# Tracing mutations in a minibinder against a Burkholderia chaperone

The starting design is a 63-residue minibinder that lays four strands and a loop against a fimbrial biogenesis chaperone from Burkholderia glumae. No binder here has been made or tested, and all structures and binding effects are computed.

Target: MAARSSVGTSSDELCRVFELASKGTSADAPSQIHWRLIRAAGKQTLEGHNPTQYYISLVDVTLLSGPHKATADGGMIGPGETHAFPLSGEEIEAAGAKVHYTTVNDYGAFVDGETPVLPSGAALLK

Starting design: QRYRGLRFRSARAQPLAGEDGNPSPDRFLVNLVFTDDDGRRVTFFVIVDLEAGTARIIFERRR

Predicted complex (target, then binder):
Amino acid sequence: MAARSSVGTSSDELCRVFELASKGTSADAPSQIHWRLIRAAGKQTLEGHNPTQYYISLVDVTLLSGPHKATADGGMIGPGETHAFPLSGEEIEAAGAKVHYTTVNDYGAFVDGETPVLPSGAALLK
Amino acid sequence: QRYRGLRFRSARAQPLAGEDGNPSPDRFLVNLVFTDDDGRRVTFFVIVDLEAGTARIIFERRR
Repeated sequence: MAARSSVGTSSDELCRVFELASKGTSADAPSQIHWRLIRAAGKQTLEGHNPTQYYISLVDVTLLSGPHKATADGGMIGPGETHAFPLSGEEIEAAGAKVHYTTVNDYGAFVDGETPVLPSGAALLK
Repeated sequence: QRYRGLRFRSARAQPLAGEDGNPSPDRFLVNLVFTDDDGRRVTFFVIVDLEAGTARIIFERRR
């Protein structure tokens, strides 16, 4: 259902592609979060960037690497926002790490998902 | 009362879907964050229905 816009088409086609992508369901939005692990001054923070037009409400956020984990309090990430989730628990290396999350969808139901963390050194959209 | 002594920290709200799938003017999901007397964070997610006049906690965590 959800489609991403592409650049370089005519203005009419671009309008149509943006309209379709903008009308993607909220169910697709949590999987599109771009997760980056930030390590500074002995602390770890997950940054989650929401590229969609939807709010994403996360009741639980857990960073996993094999048997190791770190957790964060939940929060909301508005459209186009980047939200910081300070982590508690084990120090986790970004390579091979994944974020397990529980969201509340637009209908009030809990939905689980899992998304890999971006590779170390990858820049979040600025 | 189990919620006495909570100090408010933040609130954010998003709309929830109505019957037609569009955002409802009356139904919201609210994320509330407090700190208790021990300095622990208490986080709620609450469904608010303005037409029904109800608020229902669907998630609560104290760390």

The binder's Leu29, Phe45, Ile58 and Phe59 cover a largely nonpolar target surface that includes Val59, Met76, Val104 and Phe110. Around it, binder arginines pair with the target's Asp60, Asp73 and Glu81, while the loop reaches target Asp106. Each variant is made from the working design, the best one so far.

## 1. F59I

Binder Phe59, on the fourth strand, rests against target Val59 and Phe110. Binding after F59I is predicted to be worse than that of the working design. Isoleucine reaches both partners, so the contacts alone do not explain the loss, though a flat ring may fit them better.

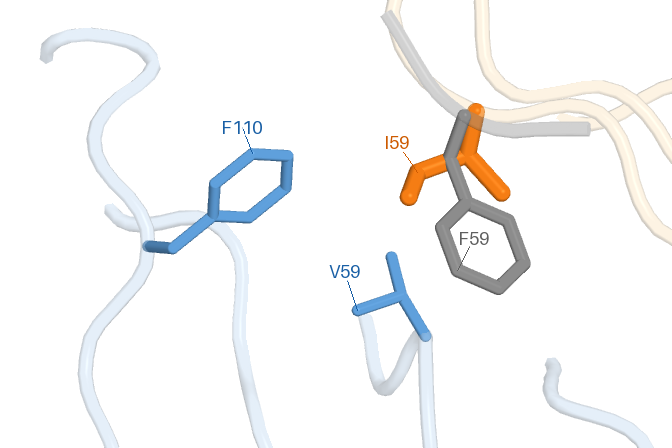
F59I beside target Val59 and Phe110, with the old side chain gray, the new one orange and target residues blue. Throughout, dashed lines are the polar contacts of just the one model drawn; only those that persist from model to model count as bonds in the text.

## 2. R61Q

On the same strand, binder Arg61 forms a salt bridge with target Asp60. With R61Q, predicted affinity falls. The binder shifts, and glutamine hydrogen-bonds to the backbone of target Gly74, apparently a poor trade for the charge pair.

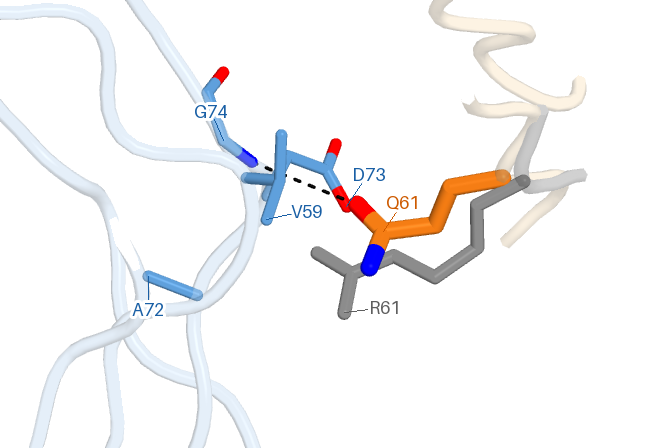
R61Q near target Val59, Ala72, Asp73 and Gly74, with the old binder superposed on the new pose.

## 3. F45H

Binder Phe45, on the third strand, lies against target Leu58, Val59 and Gly75. Swapped into the working design, F45H is predicted to impair binding severely. No reliable pose emerges. Histidine keeps a ring, but one probably too small and polar for this surface.

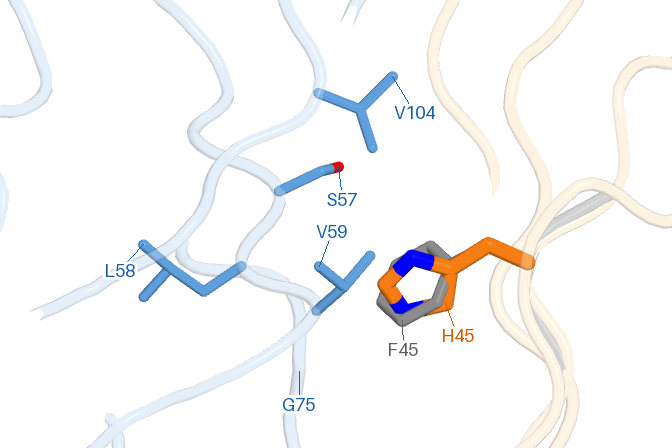
F45H overlaid on the earlier pose, with target Ser57, Leu58, Val59, Gly75 and Val104.

## 4. I47P

Binder Ile47, also on the third strand, only grazes target Gly108. The computed outcome of I47P is strongly negative for binding, and the variant cannot be placed with confidence. Proline lacks a backbone amide hydrogen and fits strands poorly, so the damage may be to the binder's own sheet.

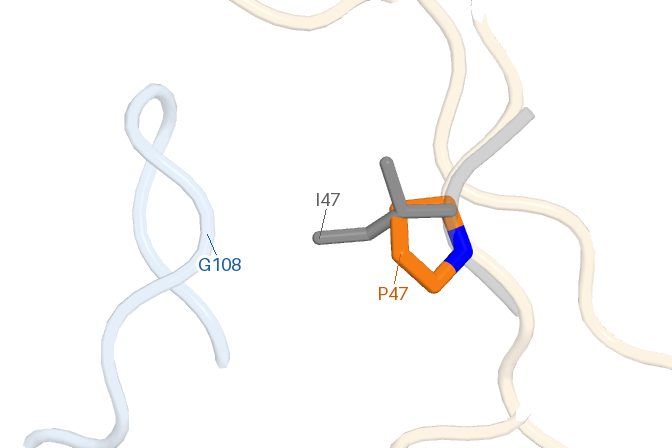
I47P overlaid on the earlier pose, near target Gly108.

## 5. R12V

Binder Arg12, on the first strand, lies along target Met76, hydrogen-bonds to its backbone and pairs with Glu81. Binding after R12V is expected to be weaker. Valine still touches Met76 but can make neither polar link, the likely cost. Amid smaller changes elsewhere, binder Phe59 also loses target Phe110.

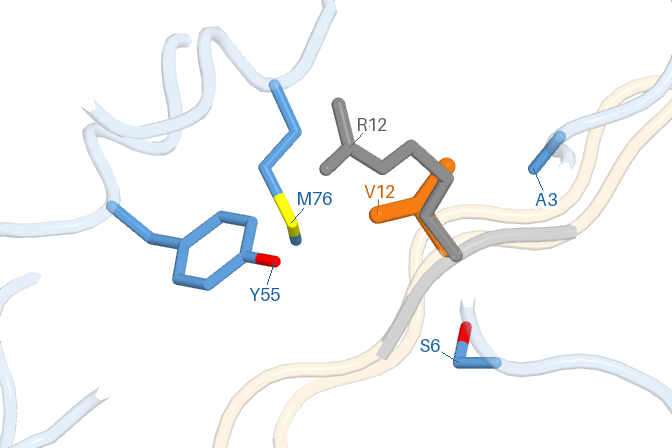
R12V with target Ala3, Ser6, Tyr55 and Met76, the old binder superposed on the new pose.

## 6. L29D

Binder Leu29, on the second strand, nestles against target Met76 and Val104. L29D sends predicted affinity sharply down, leaving no dependable pose. Burying a carboxylate between nonpolar side chains would strip it of water with little in return.

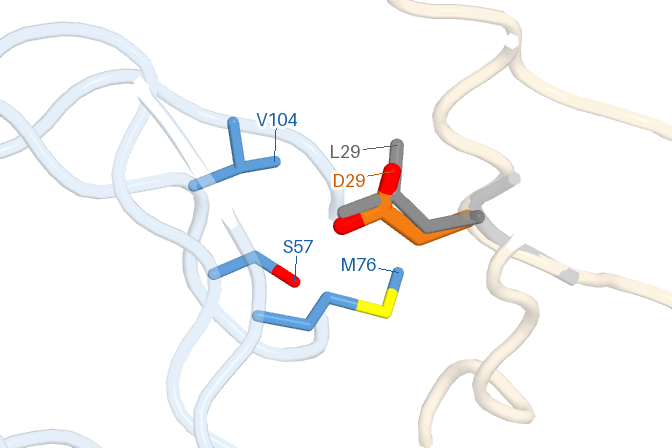
L29D overlaid on the earlier pose, with target Ser57, Met76 and Val104.

## 7. F59L

This mutation replaces binder Phe59, the partner of target Val59 and Phe110, with leucine. The change is predicted to weaken binding greatly. Leucine keeps Val59 but loses Phe110. Together with F59I, this suggests that the position needs the ring's size and shape as well as its nonpolar character.

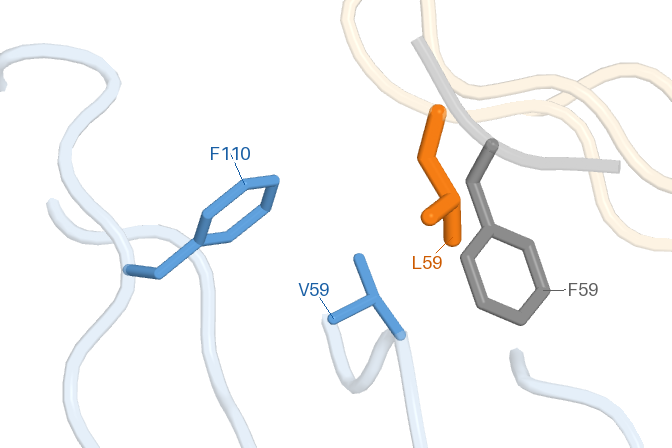
F59L beside target Val59 and Phe110.

## 8. R61Y

Tyrosine now replaces binder Arg61, which pairs with target Asp60. The computed effect on binding is negative. In a shifted pose, the ring touches target Val59, Asp73 and Gly74 and hydrogen-bonds to the Val59 backbone, while binder Gln14 slips off target Tyr55 and Met76. The new contacts apparently cannot make up for this and the lost salt bridge.

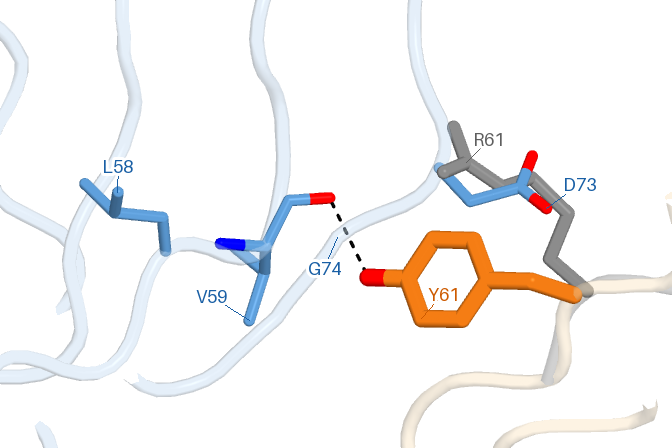
R61Y near target Leu58, Val59, Asp73 and Gly74, with the old binder superposed on the new pose.

## 9. F45N

Asparagine takes the place of binder Phe45, which covers target Leu58, Val59 and Gly75. Modelled binding is far worse than that of the working design, and the pose is uncertain. As with histidine, a smaller, polar side chain seems ill suited to this patch.

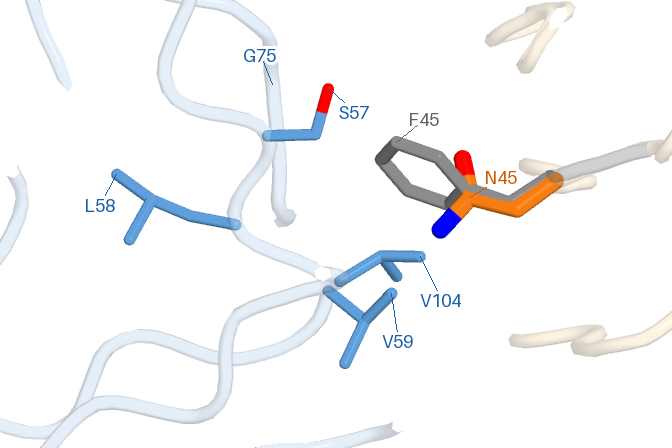
F45N overlaid on the earlier pose, with target Ser57, Leu58, Val59, Gly75 and Val104.

## 10. R61K

Here lysine replaces binder Arg61 opposite target Asp60. Predicted affinity stays about level, and the working design keeps its arginine. Lysine preserves the salt bridge that glutamine and tyrosine lose, suggesting that positive charge is what counts here.

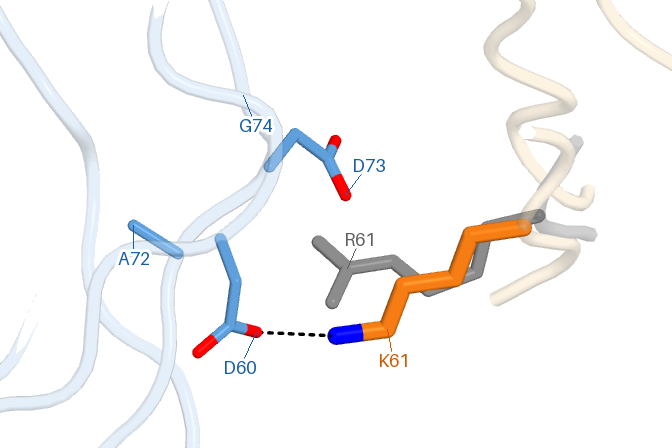
R61K with target Asp60, Ala72, Asp73 and Gly74.

## 11. L16D

Binder Leu16, in the loop, leans on target Asp106. Introducing L16D is predicted to harm binding badly, and no convincing pose is found. The mutation removes nonpolar bulk and would set two negative charges side by side, either of which could be responsible.

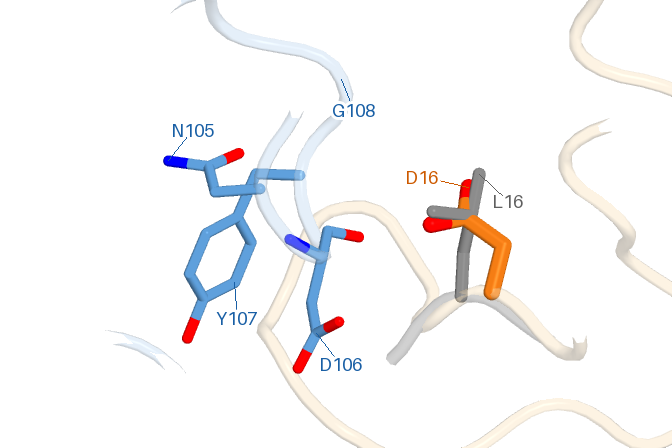
L16D with target Asn105, Asp106, Tyr107 and Gly108.

## 12. G18A

Binder Gly18, in the same loop, has no lasting contact with the target. The computed outcome of G18A is positive for binding, and this variant becomes the working design. Alanine makes no steady contact either, and neighboring Ala17 loses its backbone-to-backbone hydrogen bond with target Asp106 and its contact with Tyr107. The contacts do not explain the gain, although alanine may stiffen the loop.

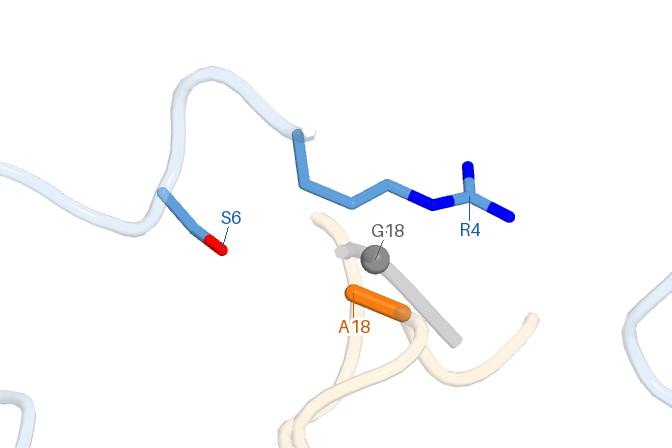
G18A with target Arg4 and Ser6, the old binder superposed on the new pose.

## 13. R63H

Binder Arg63, at the end of the fourth strand, forms a salt bridge with target Asp73. Binding after R63H is predicted to be poorer than that of the working design. The pose moves, and histidine only brushes Asp73. Shorter and mostly uncharged, it probably cannot stand in for arginine, despite new contacts elsewhere.

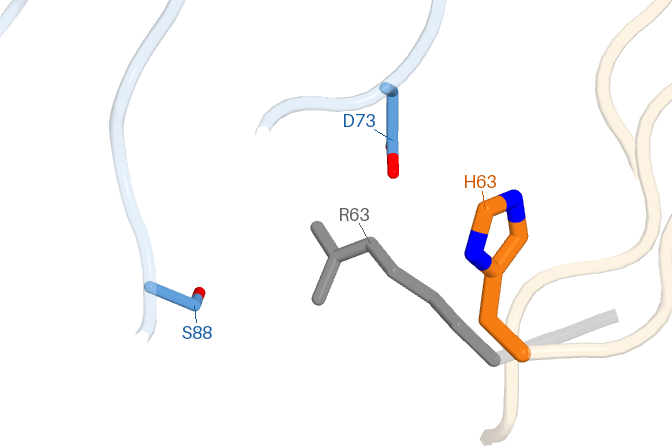
R63H with target Asp73 and Ser88.

## 14. R63D

This mutation reverses the charge of binder Arg63, the partner of target Asp73. Predicted affinity drops steeply. The new aspartate sits close to Asp73, and turning attraction into repulsion would explain a heavier loss than with histidine.

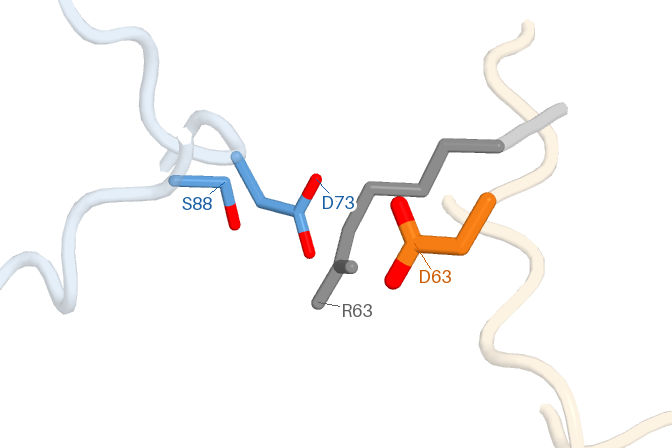
R63D with target Asp73 and Ser88.

## 15. N31R

Binder Asn31, on the second strand, only skims target Gly74, Gly75 and Met76 in the working design. Swapped in, N31R is predicted to boost binding, and it is carried forward alongside G18A. Arginine lies along all three residues and hydrogen-bonds to the Gly74 backbone. Its long side chain likely suits the backbone that the glycines leave exposed. Binder Gln14, Pro23 and Phe45 also gain contacts, with target Ile56, Tyr55 and Met76 respectively.

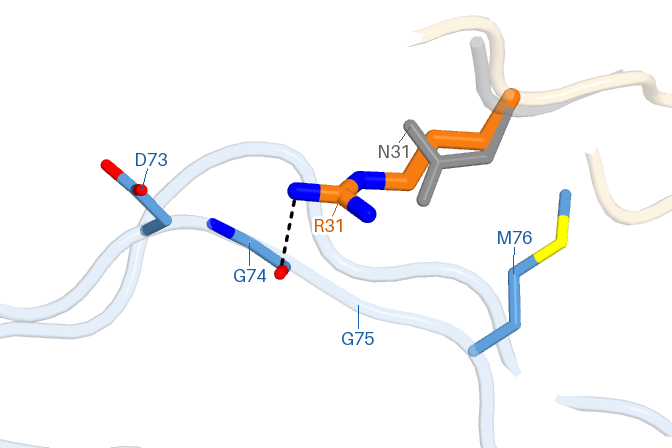
N31R with target Asp73, Gly74, Gly75 and Met76.

## 16. F45V

Binder Phe45 now sits against target Val59 and Met76. The computed outcome of F45V is strongly negative for binding. Valine hardly reaches Val59 and leaves Met76. Since it is nonpolar yet also fares badly, this position appears to need bulk too.

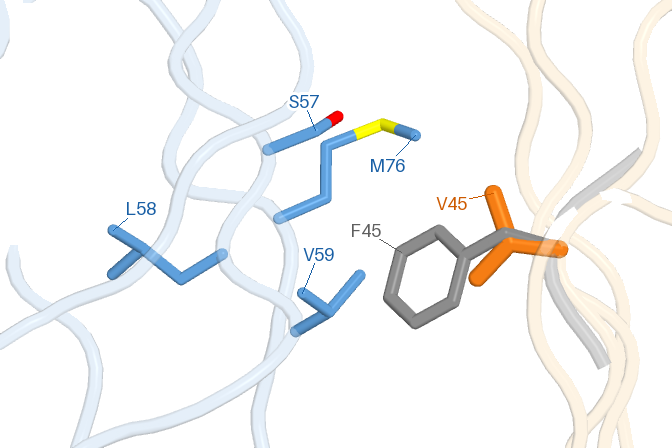
F45V with target Ser57, Leu58, Val59 and Met76.

## The final design

The best design carries G18A and N31R. It is predicted to bind far better than the start, with a confidently modelled interface.

Final design: QRYRGLRFRSARAQPLAAEDGNPSPDRFLVRLVFTDDDGRRVTFFVIVDLEAGTARIIFERRR

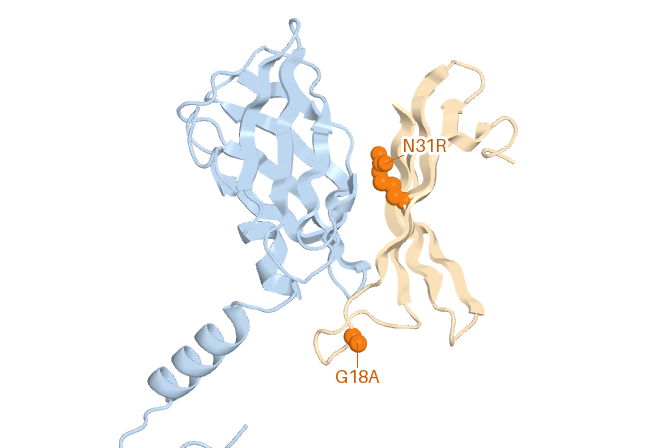
The final complex, with the target pale blue, the binder pale orange and the side chains that differ from the start as orange spheres.

## What this target wants

The predictions favor a well-filled nonpolar center: phenylalanine at binder positions 45 and 59 and leucine at 29, together covering target Val59, Met76, Val104 and Phe110. They disfavor smaller side chains in place of either ring, and aspartate at 29.

Around that center, they favor positive charge on the binder: Arg12 facing target Glu81, arginine or lysine at 61 facing Asp60, and Arg63 facing Asp73. Binder Arg31 adds reach to the target's Gly74 to Met76 stretch. In the binder's loop, the predictions favor keeping Leu16 against target Asp106 and placing alanine at 18, although the reason for the latter is unclear. They also argue against acidic residues opposite the target's aspartates and against proline at binder position 47.